# A nanobody against a DUF3892 domain-containing protein

The target is a DUF3892 domain-containing protein from Sphingobacteriaceae.

Target sequence: MASYQVFCITKPNANSSHEHITHIGYHDDRTKVIIPVKAAIRRIDANPSEFYVQVEKEKVFVTVVRIDDRDPYIKTIPDSTKRDNLLSLEQC

Starting nanobody, numbered sequentially along the chain: DVQLVESGGGLVQPGGSLRLSCAASESNFSSNPMAWYRQGPGEQRELVAVIGLTGGAAYADSVKGRFTISRDNAKNMVYLLMSNLRPEDTAVYYCNRAEGSPWGQGTQVTVSS

Co-folded model of the target and the binder:
Amino acid sequence: MASYQVFCITKPNANSSHEHITHIGYHDDRTKVIIPVKAAIRRIDANPSEFYVQVEKEKVFVTVVRIDDRDPYIKTIPDSTKRDNLLSLEQC
Amino acid sequence: DVQLVESGGGLVQPGGSLRLSCAASESNFSSNPMAWYRQGPGEQRELVAVIGLTGGAAYADSVKGRFTISRDNAKNMVYLLMSNLRPEDTAVYYCNRAEGSPWGQGTQVTVSS
């Protein structure tokens, strides 16, 4: 199954948390594609390996968090690096 | 907070099978991607398998073809069917939302001849 590497995100400002990510960017066969977070969520719900962040030699999947009082948002699955792999990406 | 109860672990010979179960409390776990993790002695917790709400599953390379994750949303249950077990599969297995936290007690799987 194909997986896409996320290389950039859009958020209102540098200090914004995961809950404020509005878009993600990835390459589809050398073409830069930017999609709204809601579209990314629908694709992750269907295929949990759809998007990843590359951390050195590891692929860390992007997943969805749903908590009753909040809109769904995305973040990386916990890994051994313990770094914020998604929030540290360049702005799209 | 969210309650997770893992069960189904045990001692099994190499090549054997086990089915792990995860009972999630009445929270948003049934509306989230769910995952199985494992932690071997002196090792960090690692992702084993993840299952989406409406679609497919994904697996760590070390377990592809041997393990199957599934869910029963009506019962708020997540399962891990483990086949062709190897000594390196020995670990405490945990279920959780794919983003992790909080963690349950886990269930011990020991694969030894």

Nothing here is measured: all structures and effects on binding are computed predictions.

## The CDR2 side of the interface

What does A58P do? In the starting design, our first baseline, binder A58 in CDR2 rests against target F61. The variant is expected to be a much weaker binder, and the baseline stays. No reliable complex emerges, perhaps because proline removes a backbone NH and restricts the shape of the chain beside F61.

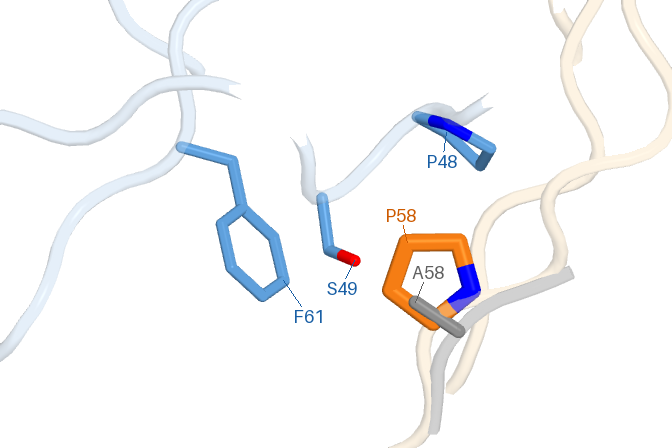
A58P overlaid on the earlier pose near target P48, S49 and F61, with the old side chain in gray, the new one in orange and target residues in blue. Here and below, any dashes link polar atoms that lie close in one sampled model; only those that persist from model to model count as bonds in the text.

How does S31D+G56D fare? Binder S31 in CDR1 makes a backbone hydrogen bond to target R66, while G56 in CDR2 grazes target A46 and P48. Computed binding goes down sharply, so the pair is dropped. The model cannot place this variant with confidence. A charge beside nonpolar A46 and P48 may be costly, but either aspartate could be responsible.

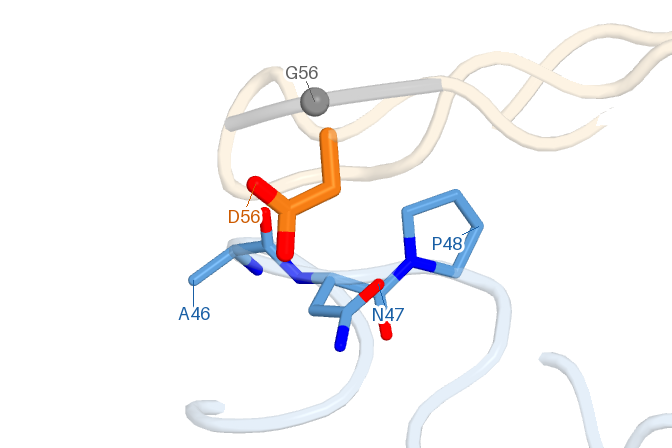
G56D laid onto the earlier pose, with target A46, N47 and P48.

What happens with V50I+G55P? Within the binder's CDR2, V50 sits against target P48 and F61, and G55 lightly brushes target D45. This is a far poorer predicted binder and is set aside. Its pose is uncertain. Proline may forbid a turn that glycine allows, although the round cannot separate that from the added bulk of isoleucine.

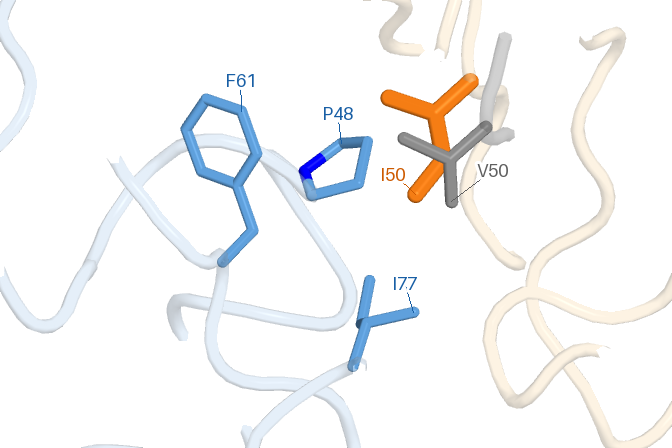
V50I with target P48, F61 and I77.

## CDR1 and target I44, V64 and R66

What follows from P33I? Binder P33 in CDR1 leans on target V64. The mutation is predicted to improve binding greatly, and it enters the baseline. I33 keeps V64 and also reaches target I44, so its branched side chain probably fills a hydrophobic patch that proline only partly covers. The gain comes even though binder N32 loses its hydrogen bond to the target R66 backbone, and binder Y37 and A98 lose contact with target I77.

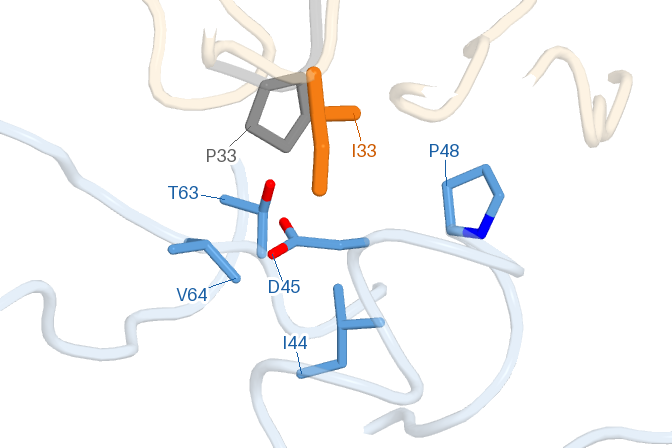
P33I with target I44, D45, P48, T63 and V64.

What is the effect of N32E? Binder N32 in CDR1 now only skims target R66. Predicted binding weakens drastically, and the baseline keeps N32. With no dependable pose, the cause is unclear, but placing an acid near an arginine does not guarantee a useful salt bridge.

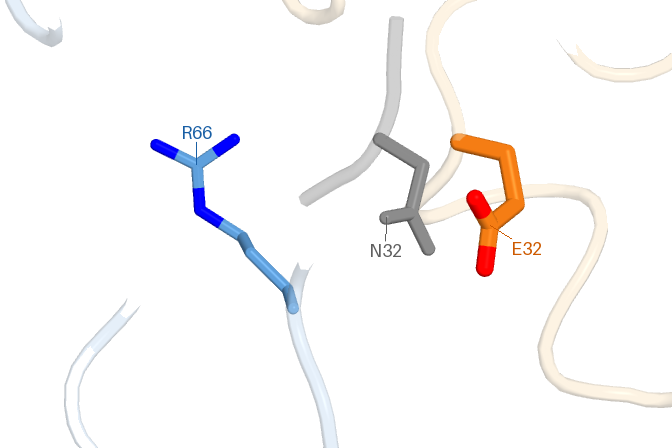
N32E with target R66.

And S31L? Binder S31 still hydrogen-bonds to target R66 through its backbone. Computed binding is essentially unchanged, so serine stays. L31 makes the same bond, which suggests that this contact does not depend on the serine side chain.

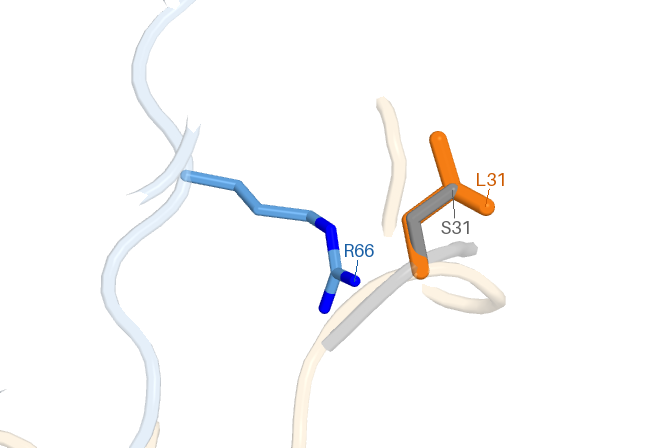
S31L with target R66.

## Across the three loops

How does L53M compare? Binder L53 in CDR2 lies against target D45, and their backbones share a hydrogen bond. The mutation is predicted to impair binding and is not kept. M53 has only glancing contact with D45, and the bond is gone. Leucine's branched, less flexible shape may hold this part of the loop in place better than methionine does.

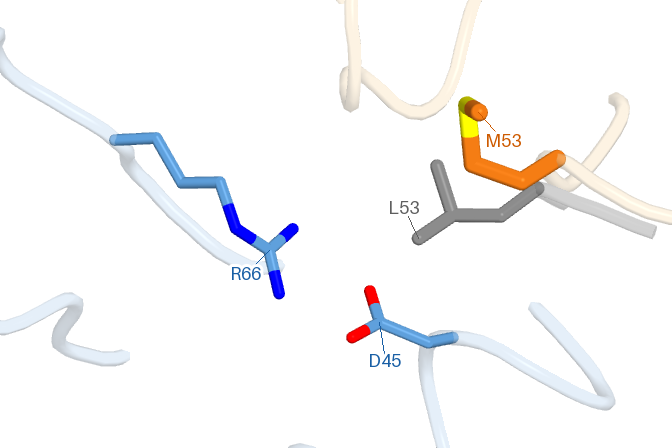
L53M with target D45 and R66.

What does E99Q change? Binder E99 in CDR3 contacts target V65 and K75. The variant is expected to be a stronger binder and becomes the baseline. Q99 stays against V65 and adds a hydrogen bond to the target R66 backbone, while binder L47 loses touch with target I77. Glutamine has the same reach as glutamate, but its neutral amide can donate a hydrogen bond, which likely suits this stretch of backbone.

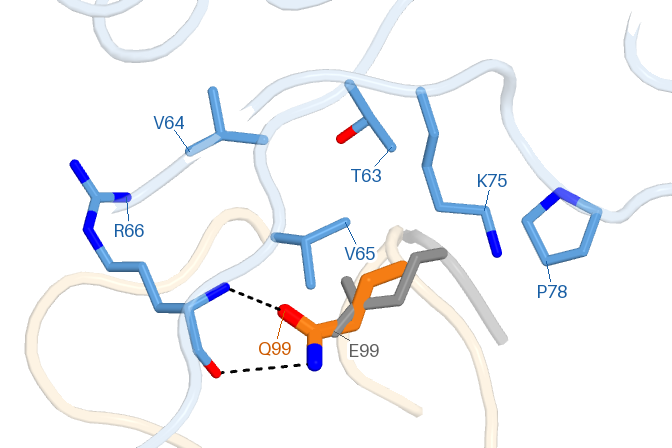
E99Q with target T63, V64, V65, R66, K75 and P78.

Where does I51L+T54S lead? Both binder residues sit at the fringe of the CDR2 contact, I51 near target P48 and T54 near target D45 and A46. Computed binding goes down, and neither mutation is carried forward. The new side chains remain peripheral, but other contacts shift. Binder L47 trades target F61 for I77, and binder A98 swaps its packing against target T63 for a backbone hydrogen bond. Either mutation might alter how the nanobody sits.

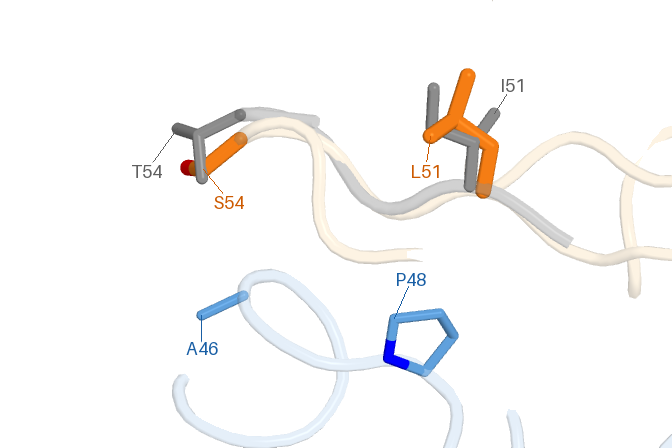
I51L+T54S with target A46 and P48.

What about V50L? In this baseline, binder V50 in CDR2 rests on target P48. The variant is neither a better nor a poorer predicted binder, and valine remains. L50 reaches target F61 as well, but binder A58 loses that same partner, so the two changes may cancel.

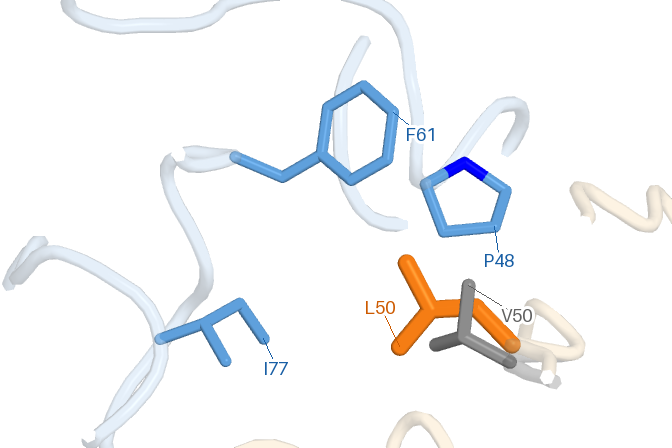
V50L with target P48, F61 and I77.

What comes of S31N? The backbone of binder S31 is bonded to target R66. Predicted binding holds about level, leaving the baseline as it is. N31 preserves the bond, and binder L47 regains target I77. As with leucine, the tolerance probably reflects a contact made by the main chain.

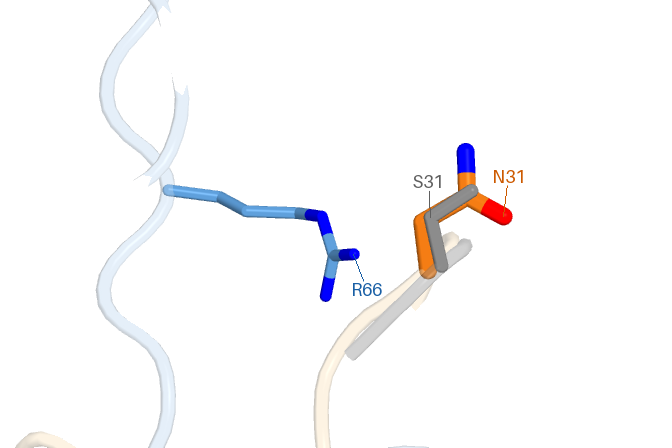
S31N with target R66.

## CDR3 beside target V65 and R66

How does Q99D perform? Binder Q99 lies along target V65 and hydrogen-bonds to the target R66 backbone. The mutation is predicted to weaken binding, so glutamine is retained. D99 keeps V65 but not the bond, as might be expected of a shorter, charged side chain with no hydrogen to donate.

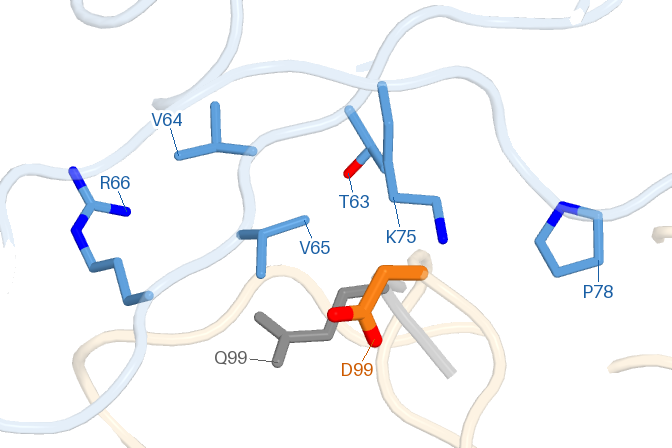
Q99D with target T63, V64, V65, R66, K75 and P78.

What does S31I+Q99G bring? Both binder residues hydrogen-bond to target R66, S31 from CDR1 and Q99 from CDR3, and Q99 also touches target V65. The result is a poorer predicted binder, which is discarded. I31 keeps the backbone bond and adds packing against R66, while binder Q44 and L47 pick up target S80 and I77, respectively. G99 only grazes target T63, V65, K75 and P78. Losing glutamine is the likelier cause, though this pair does not isolate it.

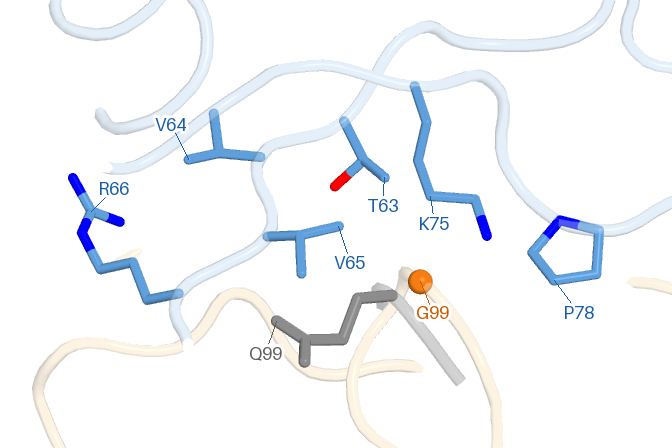
Q99G with target T63, V64, V65, R66, K75 and P78.

And Q99T? The starting point is again binder Q99, with its contact to target V65 and its bond to the target R66 backbone. Computed binding drops, and Q99 stays. T99 touches V65 but makes no bond to R66. Its hydroxyl can donate but probably falls short, so this position seems to need both length and a donor.

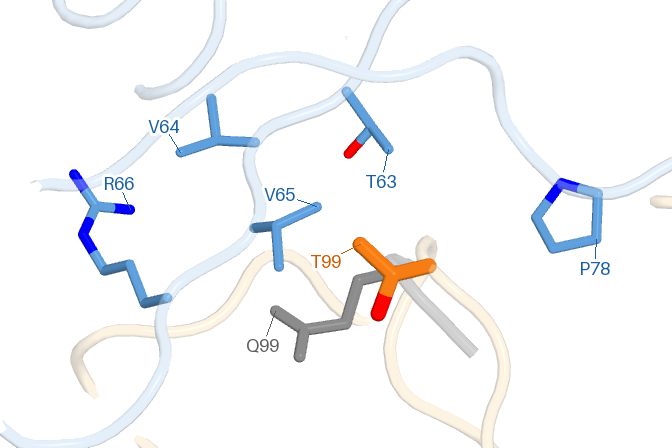
Q99T with target T63, V64, V65, R66 and P78.

## CDR1 and CDR2 at the rim

What happens with S31K+G56F? Binder S31 has its backbone bond to target R66, and G56 in CDR2 makes only faint contact with target A46 and P48. The pair is predicted to strengthen binding, and both mutations join the baseline. K31 keeps the backbone bond, while F56 spreads over target M1, N47 and P48. The binder's framework also engages: Y37 meets target P78, Q44 meets target S80, and R45 forms a backbone-to-backbone hydrogen bond with S80. Covering more surface at position 56 is a plausible explanation, but neither mutation is tested alone.

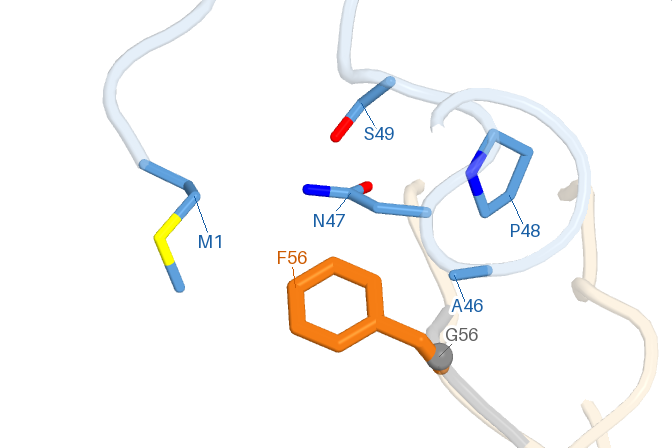
G56F with target M1, A46, N47, P48 and S49.

What does F56L do? The ring of binder F56 covers target M1, N47 and P48. Computed binding hardly moves, and phenylalanine stays. L56 retains only N47, but binder T54 now touches target A46 and hydrogen-bonds to its backbone, possibly compensating. An aromatic ring does not appear essential here.

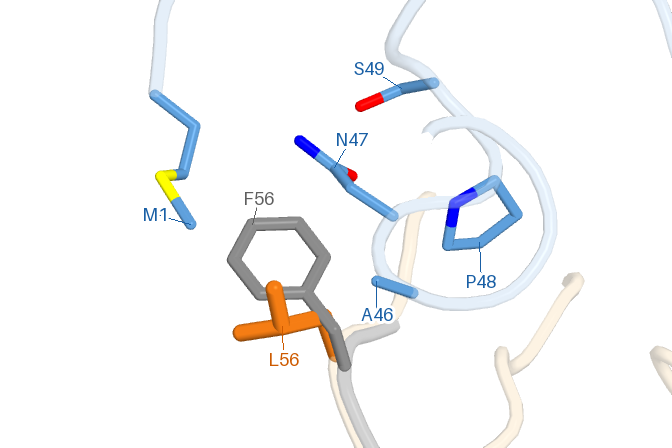
F56L with target M1, A46, N47, P48 and S49.

How does G52D fare? Binder G52 in CDR2 is just within reach of target D45 and P48. The variant is expected to be a far weaker binder, so the baseline is unchanged. The model finds no convincing arrangement of the two proteins. Aspartate may crowd a space that only fits glycine, and it may also repel D45.

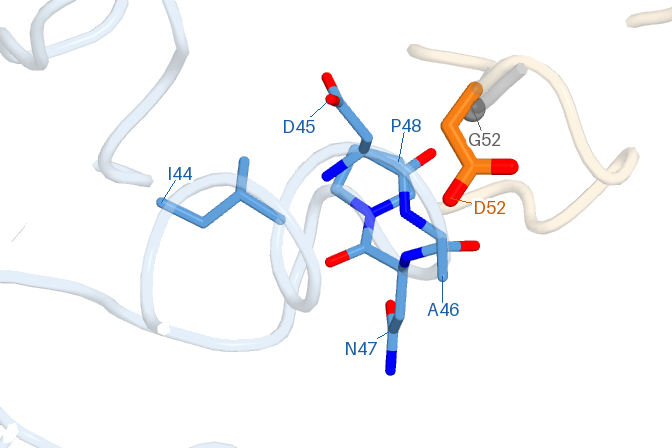
G52D superimposed on the earlier pose, with target I44, D45, A46, N47 and P48.

What is the effect of N28H? Binder N28 in CDR1, which hydrogen-bonds to target D68 in the starting design, has no consistent partner in this baseline. Predicted binding is much the same, and asparagine is kept. H28 finds no steady partner either, which probably explains the indifference, although binder F56 loses contact with target P48.

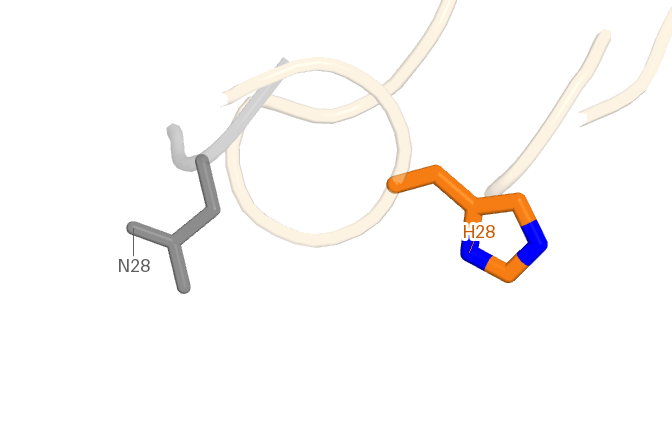
N28H, with the old binder laid onto the new pose and no target residue near enough to draw.

## What this target wants from a binder

The best design carries S31K+P33I+G56F+E99Q. It is a far better predicted binder than the starting nanobody, and its interface is modelled with confidence.

Final sequence: DVQLVESGGGLVQPGGSLRLSCAASESNFSKNIMAWYRQGPGEQRELVAVIGLTGFAAYADSVKGRFTISRDNAKNMVYLLMSNLRPEDTAVYYCNRAQGSPWGQGTQVTVSS

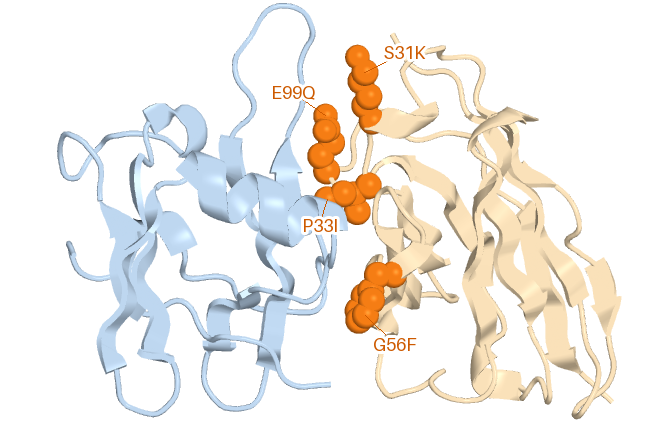
The whole final complex, with the target in pale blue, the binder in pale orange and side chains that differ from the start as orange spheres.

The predictions favor a branched hydrophobic side chain at binder position 33, where isoleucine covers target I44, D45 and V64 and gives the largest gain. At binder position 99 they favor a long, neutral hydrogen-bond donor. Glutamine lies on target V65 and reaches the R66 backbone, outperforming glutamate, aspartate and threonine.

In the binder's CDR2, the predictions favor leucine at 53 against target D45, glycine at 52 and alanine at 58 beside target F61. Valine or leucine serves at 50, next to target P48. Phenylalanine and leucine do about equally well at 56 near target N47, both tested only alongside K31. Binder position 31 holds target R66 through its backbone and accepts varied side chains, while position 28 appears to matter little.

Other contacts in the final model come from binder R97 and A98, with target R66 and T63 respectively. Binder framework residues Y37 and Q44 through L47 lie along target I77 through T81, with L47 also on F61. None of these binder positions is mutated, so their preferences are unknown.

The predictions argue against acids at binder positions 32, 52 and 99, proline at 58 and methionine at 53. S31D+G56D, V50I+G55P, I51L+T54S and S31I+Q99G are also disfavored, though only as pairs.